Editing a nanobody against the bacterial protein BCTnown

The target was BCTnown, a bacterial protein or one domain of it, with the sequence: MKYLSDFTQEKQTALFKETGAFFAFSQQQFEESKVEGVDYVSLVAGLVVPKENAKRLIEELEKINIEGVNNDLDEHGKKAIIRRELFNHECFYTGDISDCVDKLASYKITEEEIQAHYEYILKTEDVD

The starting nanobody, numbered sequentially along its chain, was: QVQLVESGGGVVQTGDSLMLSCTVSGHISIYDMLGWFRQTPRKQREFVAAITVVGNSKIYGNSVKGRFTVSRDNAKNMVYLRMNSLKPEDTAVYFCAVADLITPLGDRLESVKYWGQGTQVTVSS

This is the structural model for those sequences.
């Protein structure tokens, strides 16, 4: 079963290469990776990009994510995705679905739908 | 034009939980972050938490990491801050904010475009 990153990773890598974007988590990493004479700006989580490409990067990342979510839904369907994320976030171990609710918000899958399927799996499967 | 109206502040005890809400009116773009700052008297506003419009990535200040959670409800145009395990040092006026996602290198402050009016949170010993 694929994860969202399996639908998005190739396009994201190509986009980073095209825009000159890279991750830097220290000044040293930034200095080693920068192209001399290029003005960089920062986005979240250590992502840096040439200033001229920042808006394009954000726009194309949004498109890649939307397409990835739609492709994930088309290939697997809501129920399989909910099940995948419930196990991936260890929700049956903790009894807490909140990480799954946060992850699936971009899929427009409601907490109510997630809770219902969580309870169904508890009753019909061995989750240990 | 963007308007931000906070609610949910009040007086609570050490160890309590509290949730702040912010109603967001107006246009918010994929180039924005939504978040929370706080301020005590005679100090600069301190970053608390933010969430990106694109990707819903969450960022926390070191003093609140693990205790506070930021979230959005796009259908209701709301931003939330859930505060758990509150301490007296969390006492402050809390401000909802909209900031640019894109920041210059070397800039240690978020570029805030819009501020709310603030809501008081007081944590008693």
């Amino acid at each position: 079963m694929k994860y969202l990153s399996d639908f998005t990773q190739e396009k994201q890598t190509a986009l980073f290469k095209e825009t000159g974007a890279f991750f830097a988590f220290s000044q040293q990493q930034f200095e080693e990776s920068k192209v001399e004479g290029v003005d960089y700006v920062s986005l979240v989580a250590g992502l840096v990009v040439p200033k001229e490409n920042a808006k394009r990067l954000i726009e194309e990342l949004e498109k890649i994510n939307i397409e990835g979510v739609n492709n994930d839904l088309d290939e697997h369907g809501k129920k399989a995705i909910i099940r995948r994320e419930l196990f991936n976030h260890e929700c049956f171990y903790t009894g807490d679905i909140s990480d799954c609710v946060d992850k699936l918000a971009s899929y427009k899958i409601t907490e109510e739908e997630i809770q219902a399927h969580y309870e169904y799996i508890l009753k019909t499967e061995d989750v240990d | 034009q963007v308007q931000l109206v906070e609610s949910g502040g009040g007086v609570v005890q050490t160890g309590d939980s509290l949730m702040l809400s912010c109603t967001v009116s107006g246009h918010i773009s994929i180039y924005d972050m939504l978040g929370w700052f706080r301020q005590t008297p005679r100090k600069q506003r301190e970053f608390v938490a933010a969430i990106t419009v694109v990707g819903n990535s969450k960022i926390y200040g070191n003093s609140v990491k693990g205790r506070f959670t930021v979230s959005r409800d796009n259908a209701k145009n709301m931003v939330y801050l859930r505060m758990n395990s509150l301490k007296p040092e969390d006492t402050a006026v809390y401000f909802c904010a909209v900031a640019d996602l894109i920041t210059p290198l070397g800039d240690r402050l978020e570029s805030v475009k819009y501020w709310g009016q603030g809501t008081q949170v007081t944590v008693s010993s």

All structures and effects here were computed predictions, not measurements from an assay.

Step 1 made L101Y/T103E in CDR3 of the starting nanobody, the first baseline. L101 had rested against target I58, and T103 had made two hydrogen bonds to the backbone of target S42. The predicted effect was strongly negative, and the nanobody could no longer be placed reliably. A bulky ring beside I58 or a negative charge near S42 may have been responsible, but the two edits were not separated.

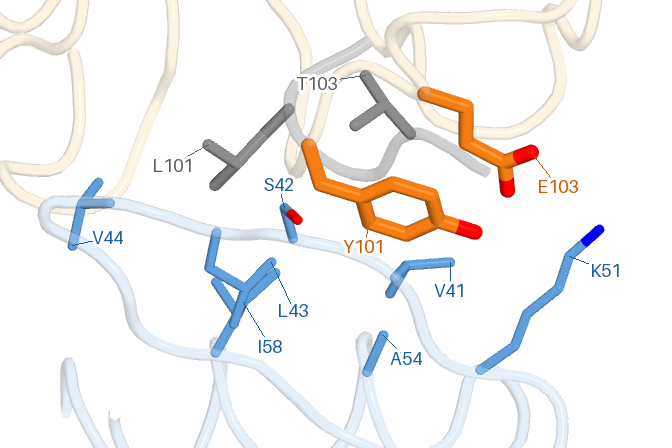
L101Y/T103E near target S42, L43, V44 and I58, with old side chains in gray, new ones in orange and target residues in blue. In every panel, a dashed line is a polar contact in that particular model; the text follows the consensus of the predictions, so the two can differ.

Step 2 tried I30W in CDR1, where the isoleucine had touched I58 and E59 on a target helix. This was predicted to destabilize the complex severely. No dependable binding mode emerged, perhaps because the broad, rigid tryptophan ring could not fit so close to the helix.

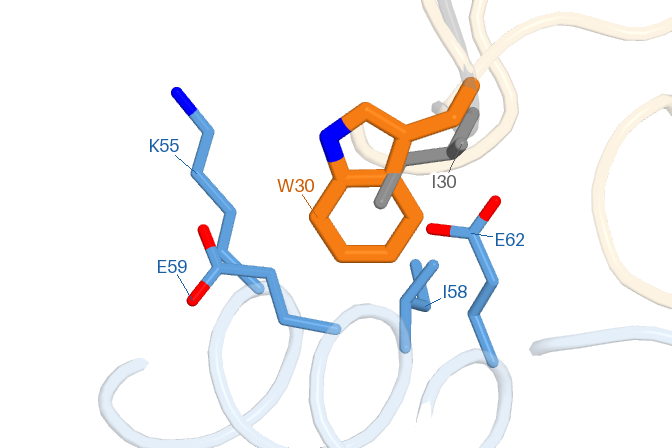
I30W laid onto the earlier pose, beside target K55, I58, E59 and E62.

In step 3, I102G removed a CDR3 side chain that had contacted target V41, A54 and I58. The predicted effect was large and negative, with no trustworthy pose. The isoleucine had bridged hydrophobic residues from a strand and a helix, so glycine probably left that space empty while also loosening the loop.

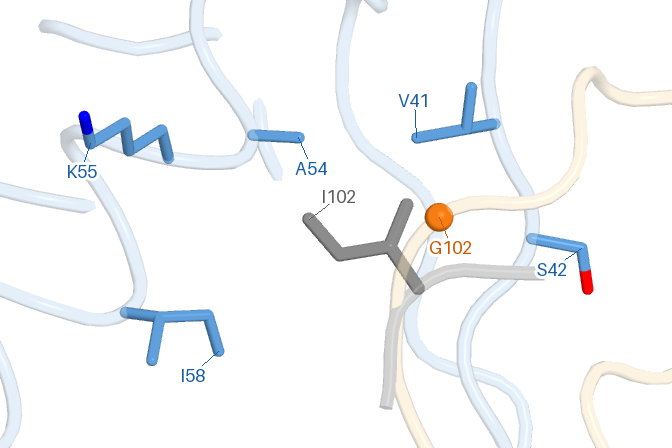
I102G with target V41, A54 and I58.

Step 4 made T103K on its own, replacing the threonine that hydrogen-bonded twice to target S42. The edit was predicted to stabilize the complex and became part of the baseline. K103 kept the backbone-to-backbone bond but lost the other, suggesting that the threonine hydroxyl was dispensable. No new contact appeared to explain the gain.

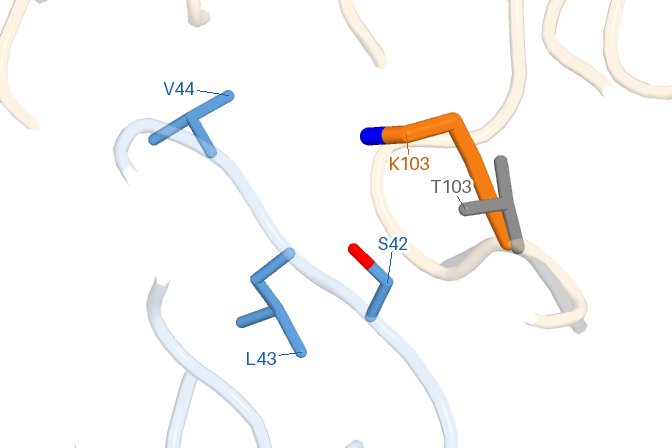
T103K beside target S42, L43 and V44.

Step 5 tried S57N in CDR2, where the serine had only grazed target V44. The predicted effect was neutral, and the baseline kept serine. Asparagine made equally faint contact, so exchanging one small polar residue for another at this edge of the interface apparently mattered little.

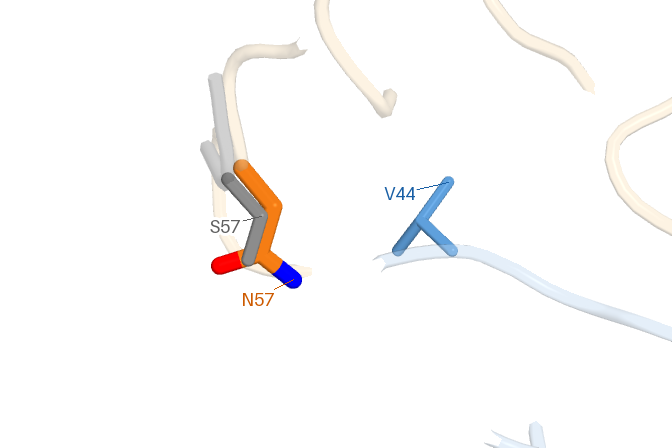
S57N near target V44.

Step 6 combined I59L/K103Y. In CDR2, I59 had lain against target V44, while K103 held the backbone bond to target S42. Together the edits were predicted to destabilize the complex greatly, and the pose became uncertain. Tyrosine may have crowded the backbone pairing, or leucine's different branching may have fitted poorly at V44.

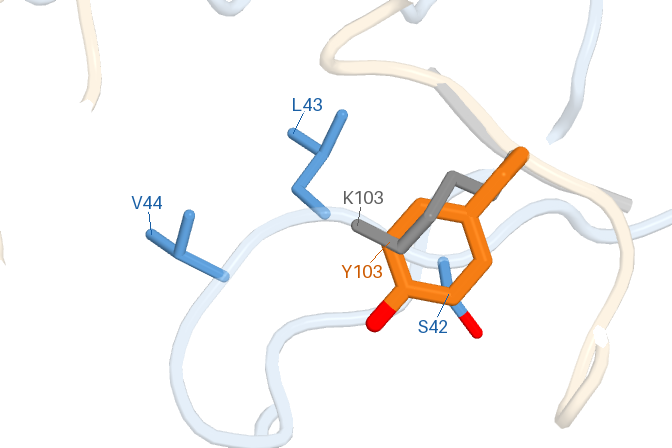
The K103Y edit with target S42, L43 and V44.

Step 7 paired Y31A/L105F. Y31 in CDR1 had covered target K55, I58 and E59 and hydrogen-bonded to E59, and L105 in CDR3 had touched target F30, V41 and S42. A sharply negative effect was predicted, without a reliable pose. Alanine gave up both ring and hydroxyl, while phenylalanine added bulk to an occupied patch, so either could have contributed.

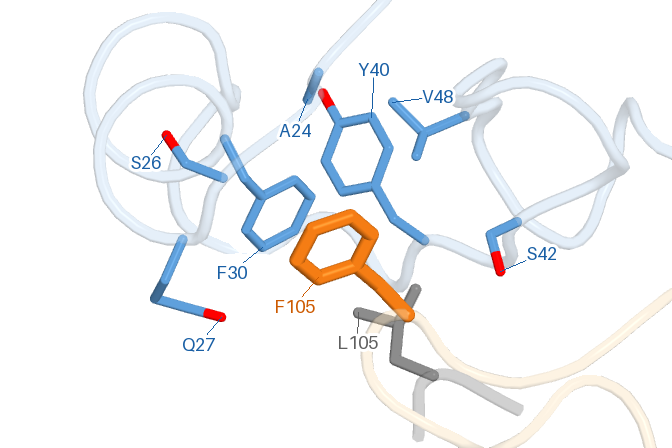
The L105F edit among target F30, Y40, S42 and V48.

Step 8 made Y31K/M33Y in CDR1, replacing the tyrosine on target K55, I58 and E59 and the methionine on target V44. The pair was predicted to be heavily destabilizing, and no convincing complex formed. Lysine could in principle have paired with E59, but it lacked a flat ring and brought a like charge toward K55. A rigid tyrosine may also have been awkward where flexible methionine had fitted.

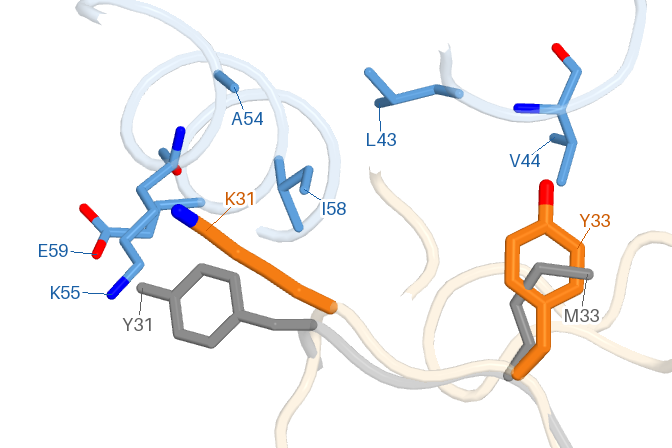
Y31K/M33Y laid onto the earlier pose, with target V44, K55, I58 and E59.

Step 9 tested Y31W alone, at the same contact with target K55, I58 and E59. Its predicted effect was strongly negative, again leaving the pose unresolved. An aromatic ring was evidently not sufficient. Tryptophan is wider than tyrosine and holds its hydrogen-bond donor elsewhere, which probably spoiled the fit to the helix and the bond to E59.

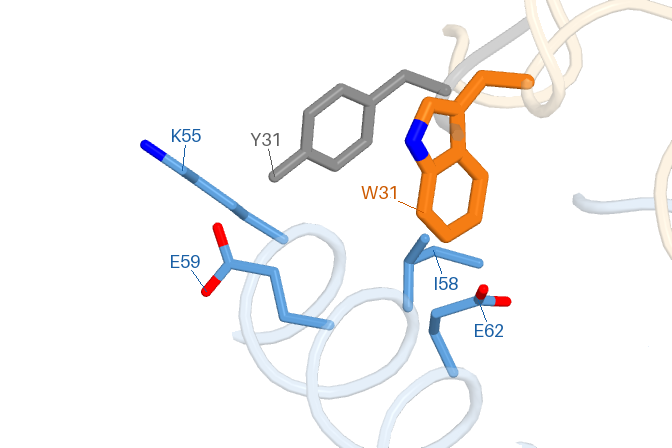
Y31W with target K55, I58, E59 and E62.

Step 10 introduced T52V/L101M. T52 in CDR2 had contacted target V44, and in this baseline L101 touched target L43, V44 and I58. The predicted effect was positive, and both edits were carried forward. V52 only brushed V44, M101 kept V44 and I58 but lost L43, and binder I30 lost its contacts with target I58 and E59. These losses did not explain the gain. Replacing a hydroxyl with a methyl near hydrophobic V44 might have helped, but neither edit could be credited alone.

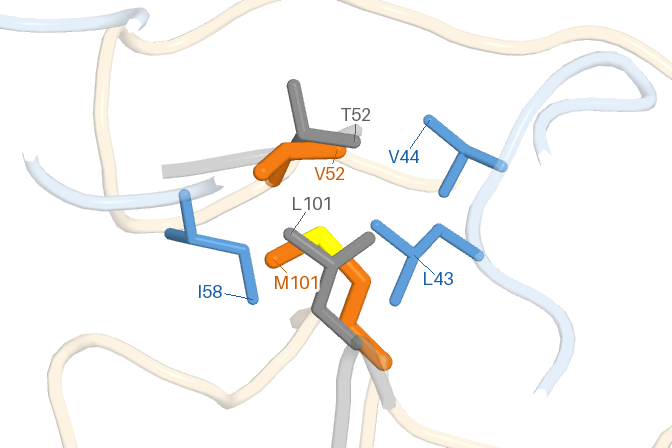
T52V/L101M around target L43, V44 and I58.

Step 11 made G55M in CDR2, where the glycine had made only slight contact with target E62. This edit was predicted to stabilize the complex, so it joined the baseline. M55 itself had no consistent target contact, but binder I30 regained target I58 and E59 and added E62. The benefit may therefore have been indirect, through a small shift in the loops or in how the nanobody sat.

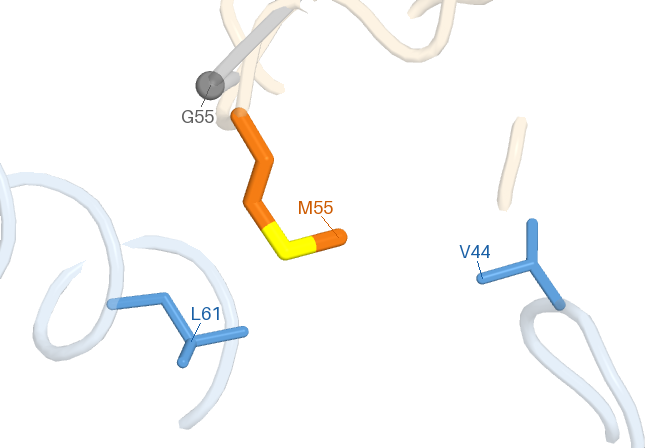
G55M near target V44 and L61, with the old binder laid onto the new pose.

Step 12 tried I30E/Y31K. I30 had been resting on target I58, E59 and E62, and Y31 on target K55, I58 and E59. The predicted effect was severely negative, and no credible pose was found. Glutamate was probably repelled by the two target glutamates, and lysine again removed the tyrosine's ring and hydroxyl, though their shares of the loss were unknown.

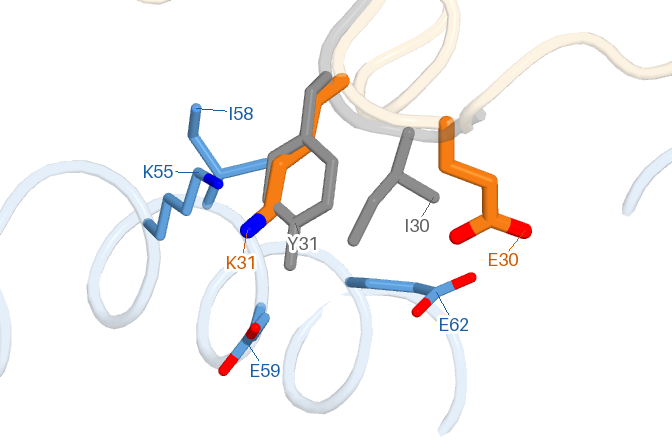
I30E/Y31K laid onto the earlier pose, beside target K55, I58, E59 and E62.

Step 13 made M101L, restoring the original residue where methionine had been touching target L43, V44 and I58. The predicted effect was positive, and this design became the baseline. L101 contacted L43 and I58. Elsewhere, binder M55 now reached target L61, and framework R82 formed a salt bridge with target D96. Branched leucine may have seated the nanobody better than flexible methionine. The result also hinted that T52V had driven the gain in step 10, although G55M had since changed the context.

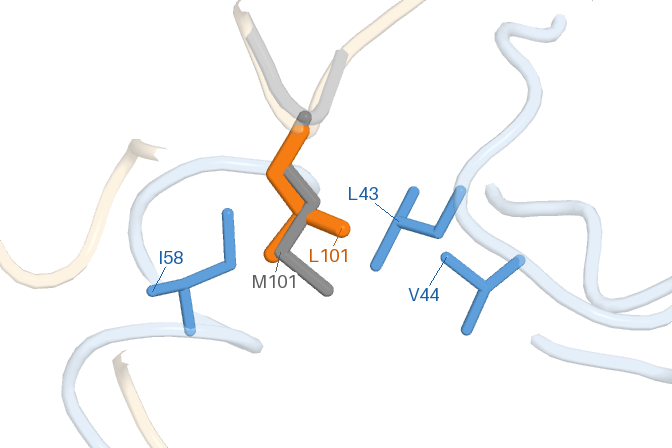
M101L with target L43, V44 and I58.

Step 14 combined M55P/I102F. M55 had touched target L61, and I102 had sat among target V41, A54 and I58. The edits were predicted to destabilize the complex substantially, leaving its geometry in doubt. Proline could have distorted CDR2, and phenylalanine could have overfilled the space that isoleucine occupied, but neither was tested separately.

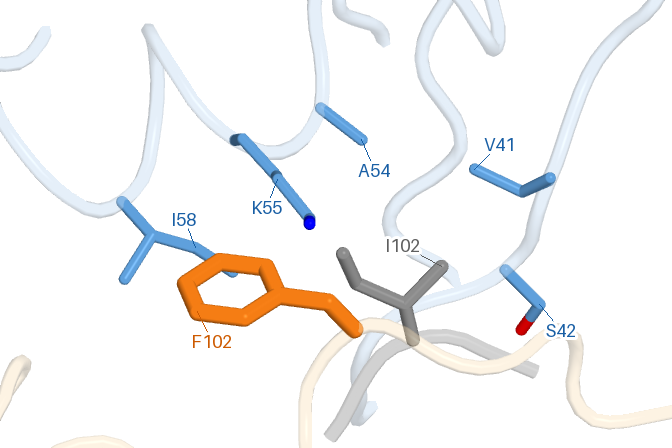
The I102F edit laid onto the earlier pose, with target V41, A54 and I58.

Step 15 made V54I in CDR2, where valine had nestled against target I58, L61 and E62. The predicted effect was large and negative, and the nanobody had no dependable placement. Isoleucine is only one carbon larger, so the fit against this part of the helix was probably very tight.

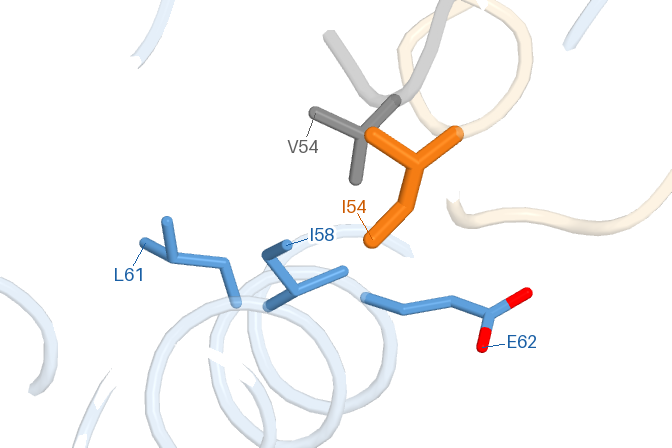
V54I against target I58, L61 and E62.

Step 16 tried Y31S, again replacing the tyrosine that lay along target K55, I58 and E59. This was predicted to destabilize the complex greatly, and no reliable pose resulted. Serine retained a hydroxyl, but it was probably too short to reach E59 and had no ring to cover the helix.

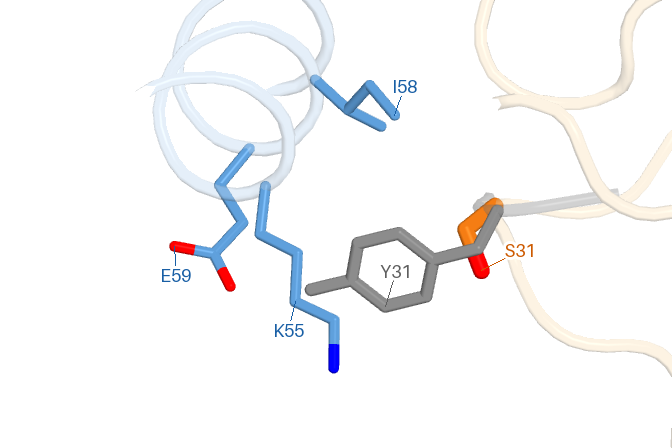
Y31S laid onto the earlier pose, with target K55, I58 and E59.

Step 17 made I59T, at the isoleucine resting on target V44. The predicted effect was essentially nil, and the baseline stayed as it was. T59 still contacted V44. Threonine branches at the beta carbon as isoleucine does, which may have preserved enough of the contact despite its polarity.

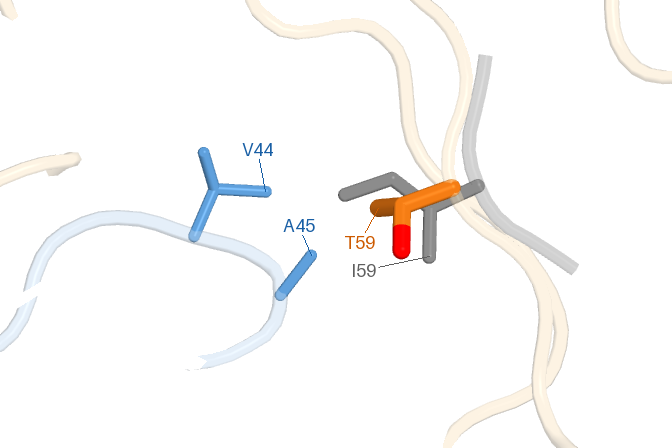
I59T beside target V44 and A45.

Step 18 tested Y31H, exchanging the residue that touched target K55, I58 and E59 and hydrogen-bonded to E59. The predicted effect was strongly negative. A pose was still obtained, but H31 touched only I58, while binder I102 picked up target K55. Binder N56 and S71 lost their contacts with target D102, and binder D73 moved away from the like-charged target E111. The shorter ring probably could not span the helix to E59, allowing the whole nanobody to shift.

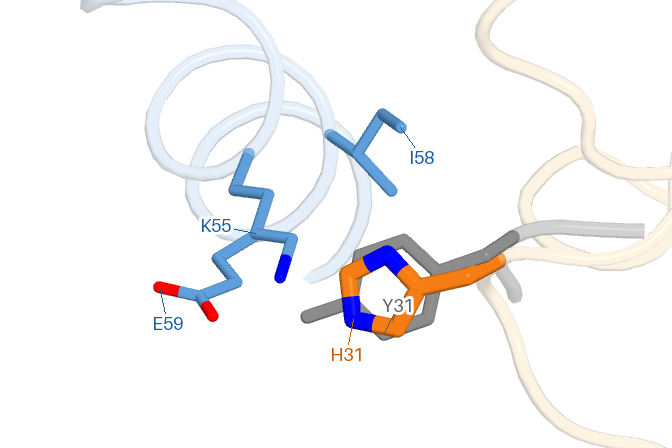
Y31H with target K55, I58 and E59.

The best design overall came from step 13 and differed from the start by T52V/G55M/T103K. It was predicted to form a far more stable complex than the starting nanobody, with a confidently modelled interface. Its sequence was: QVQLVESGGGVVQTGDSLMLSCTVSGHISIYDMLGWFRQTPRKQREFVAAIVVVMNSKIYGNSVKGRFTVSRDNAKNMVYLRMNSLKPEDTAVYFCAVADLIKPLGDRLESVKYWGQGTQVTVSS

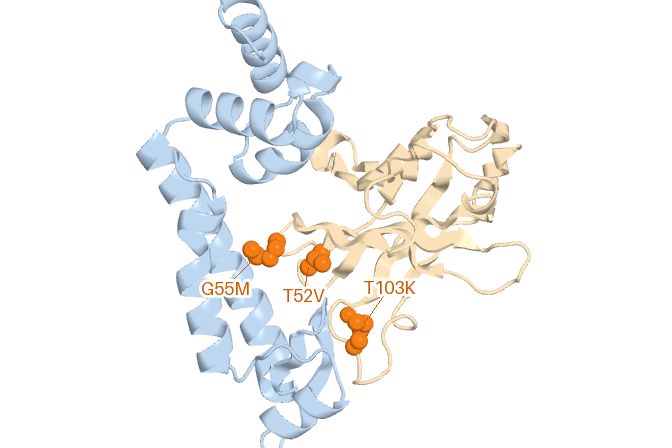
The whole final complex, with the target in pale blue, the binder in pale orange and the side chains changed from the start as orange spheres.

The predictions favored a close, largely hydrophobic fit around target I58, which binder positions 30, 31, 54, 101 and 102 all touched. Tyrosine was preferred at 31, where tryptophan, serine and histidine each caused a large predicted loss, probably because only tyrosine both covered the helix and reached E59. The neighbors were best left aliphatic and of the original size: isoleucine at 30 and 102, valine at 54 and leucine at 101.

Along the target strands, the favored design kept the backbone bond from K103 to target S42, and the lysine also hydrogen-bonded to the backbone of target L43. Binder L105 covered target F30, Y40, V41 and S42, while binder M33, V52 and I59 surrounded target V44 and binder M55 met target L61. Polar contacts completed the interface, with binder N56 and K58 engaging target D102, and framework K76 and R82 pairing with target E111 and D96, though none of these was tested by an edit.

The predictions argued against replacing binder Y31, enlarging I30 or V54, or stripping the side chain from I102. Charges at 30 and 31, proline at 55, glutamate at 103 and aromatic rings at 33, 101, 102, 103 and 105 appeared only in unfavorable pairs, so they were suspect but not individually ruled out. Modest polar edits were tolerated at 57 and 59, without predicted benefit.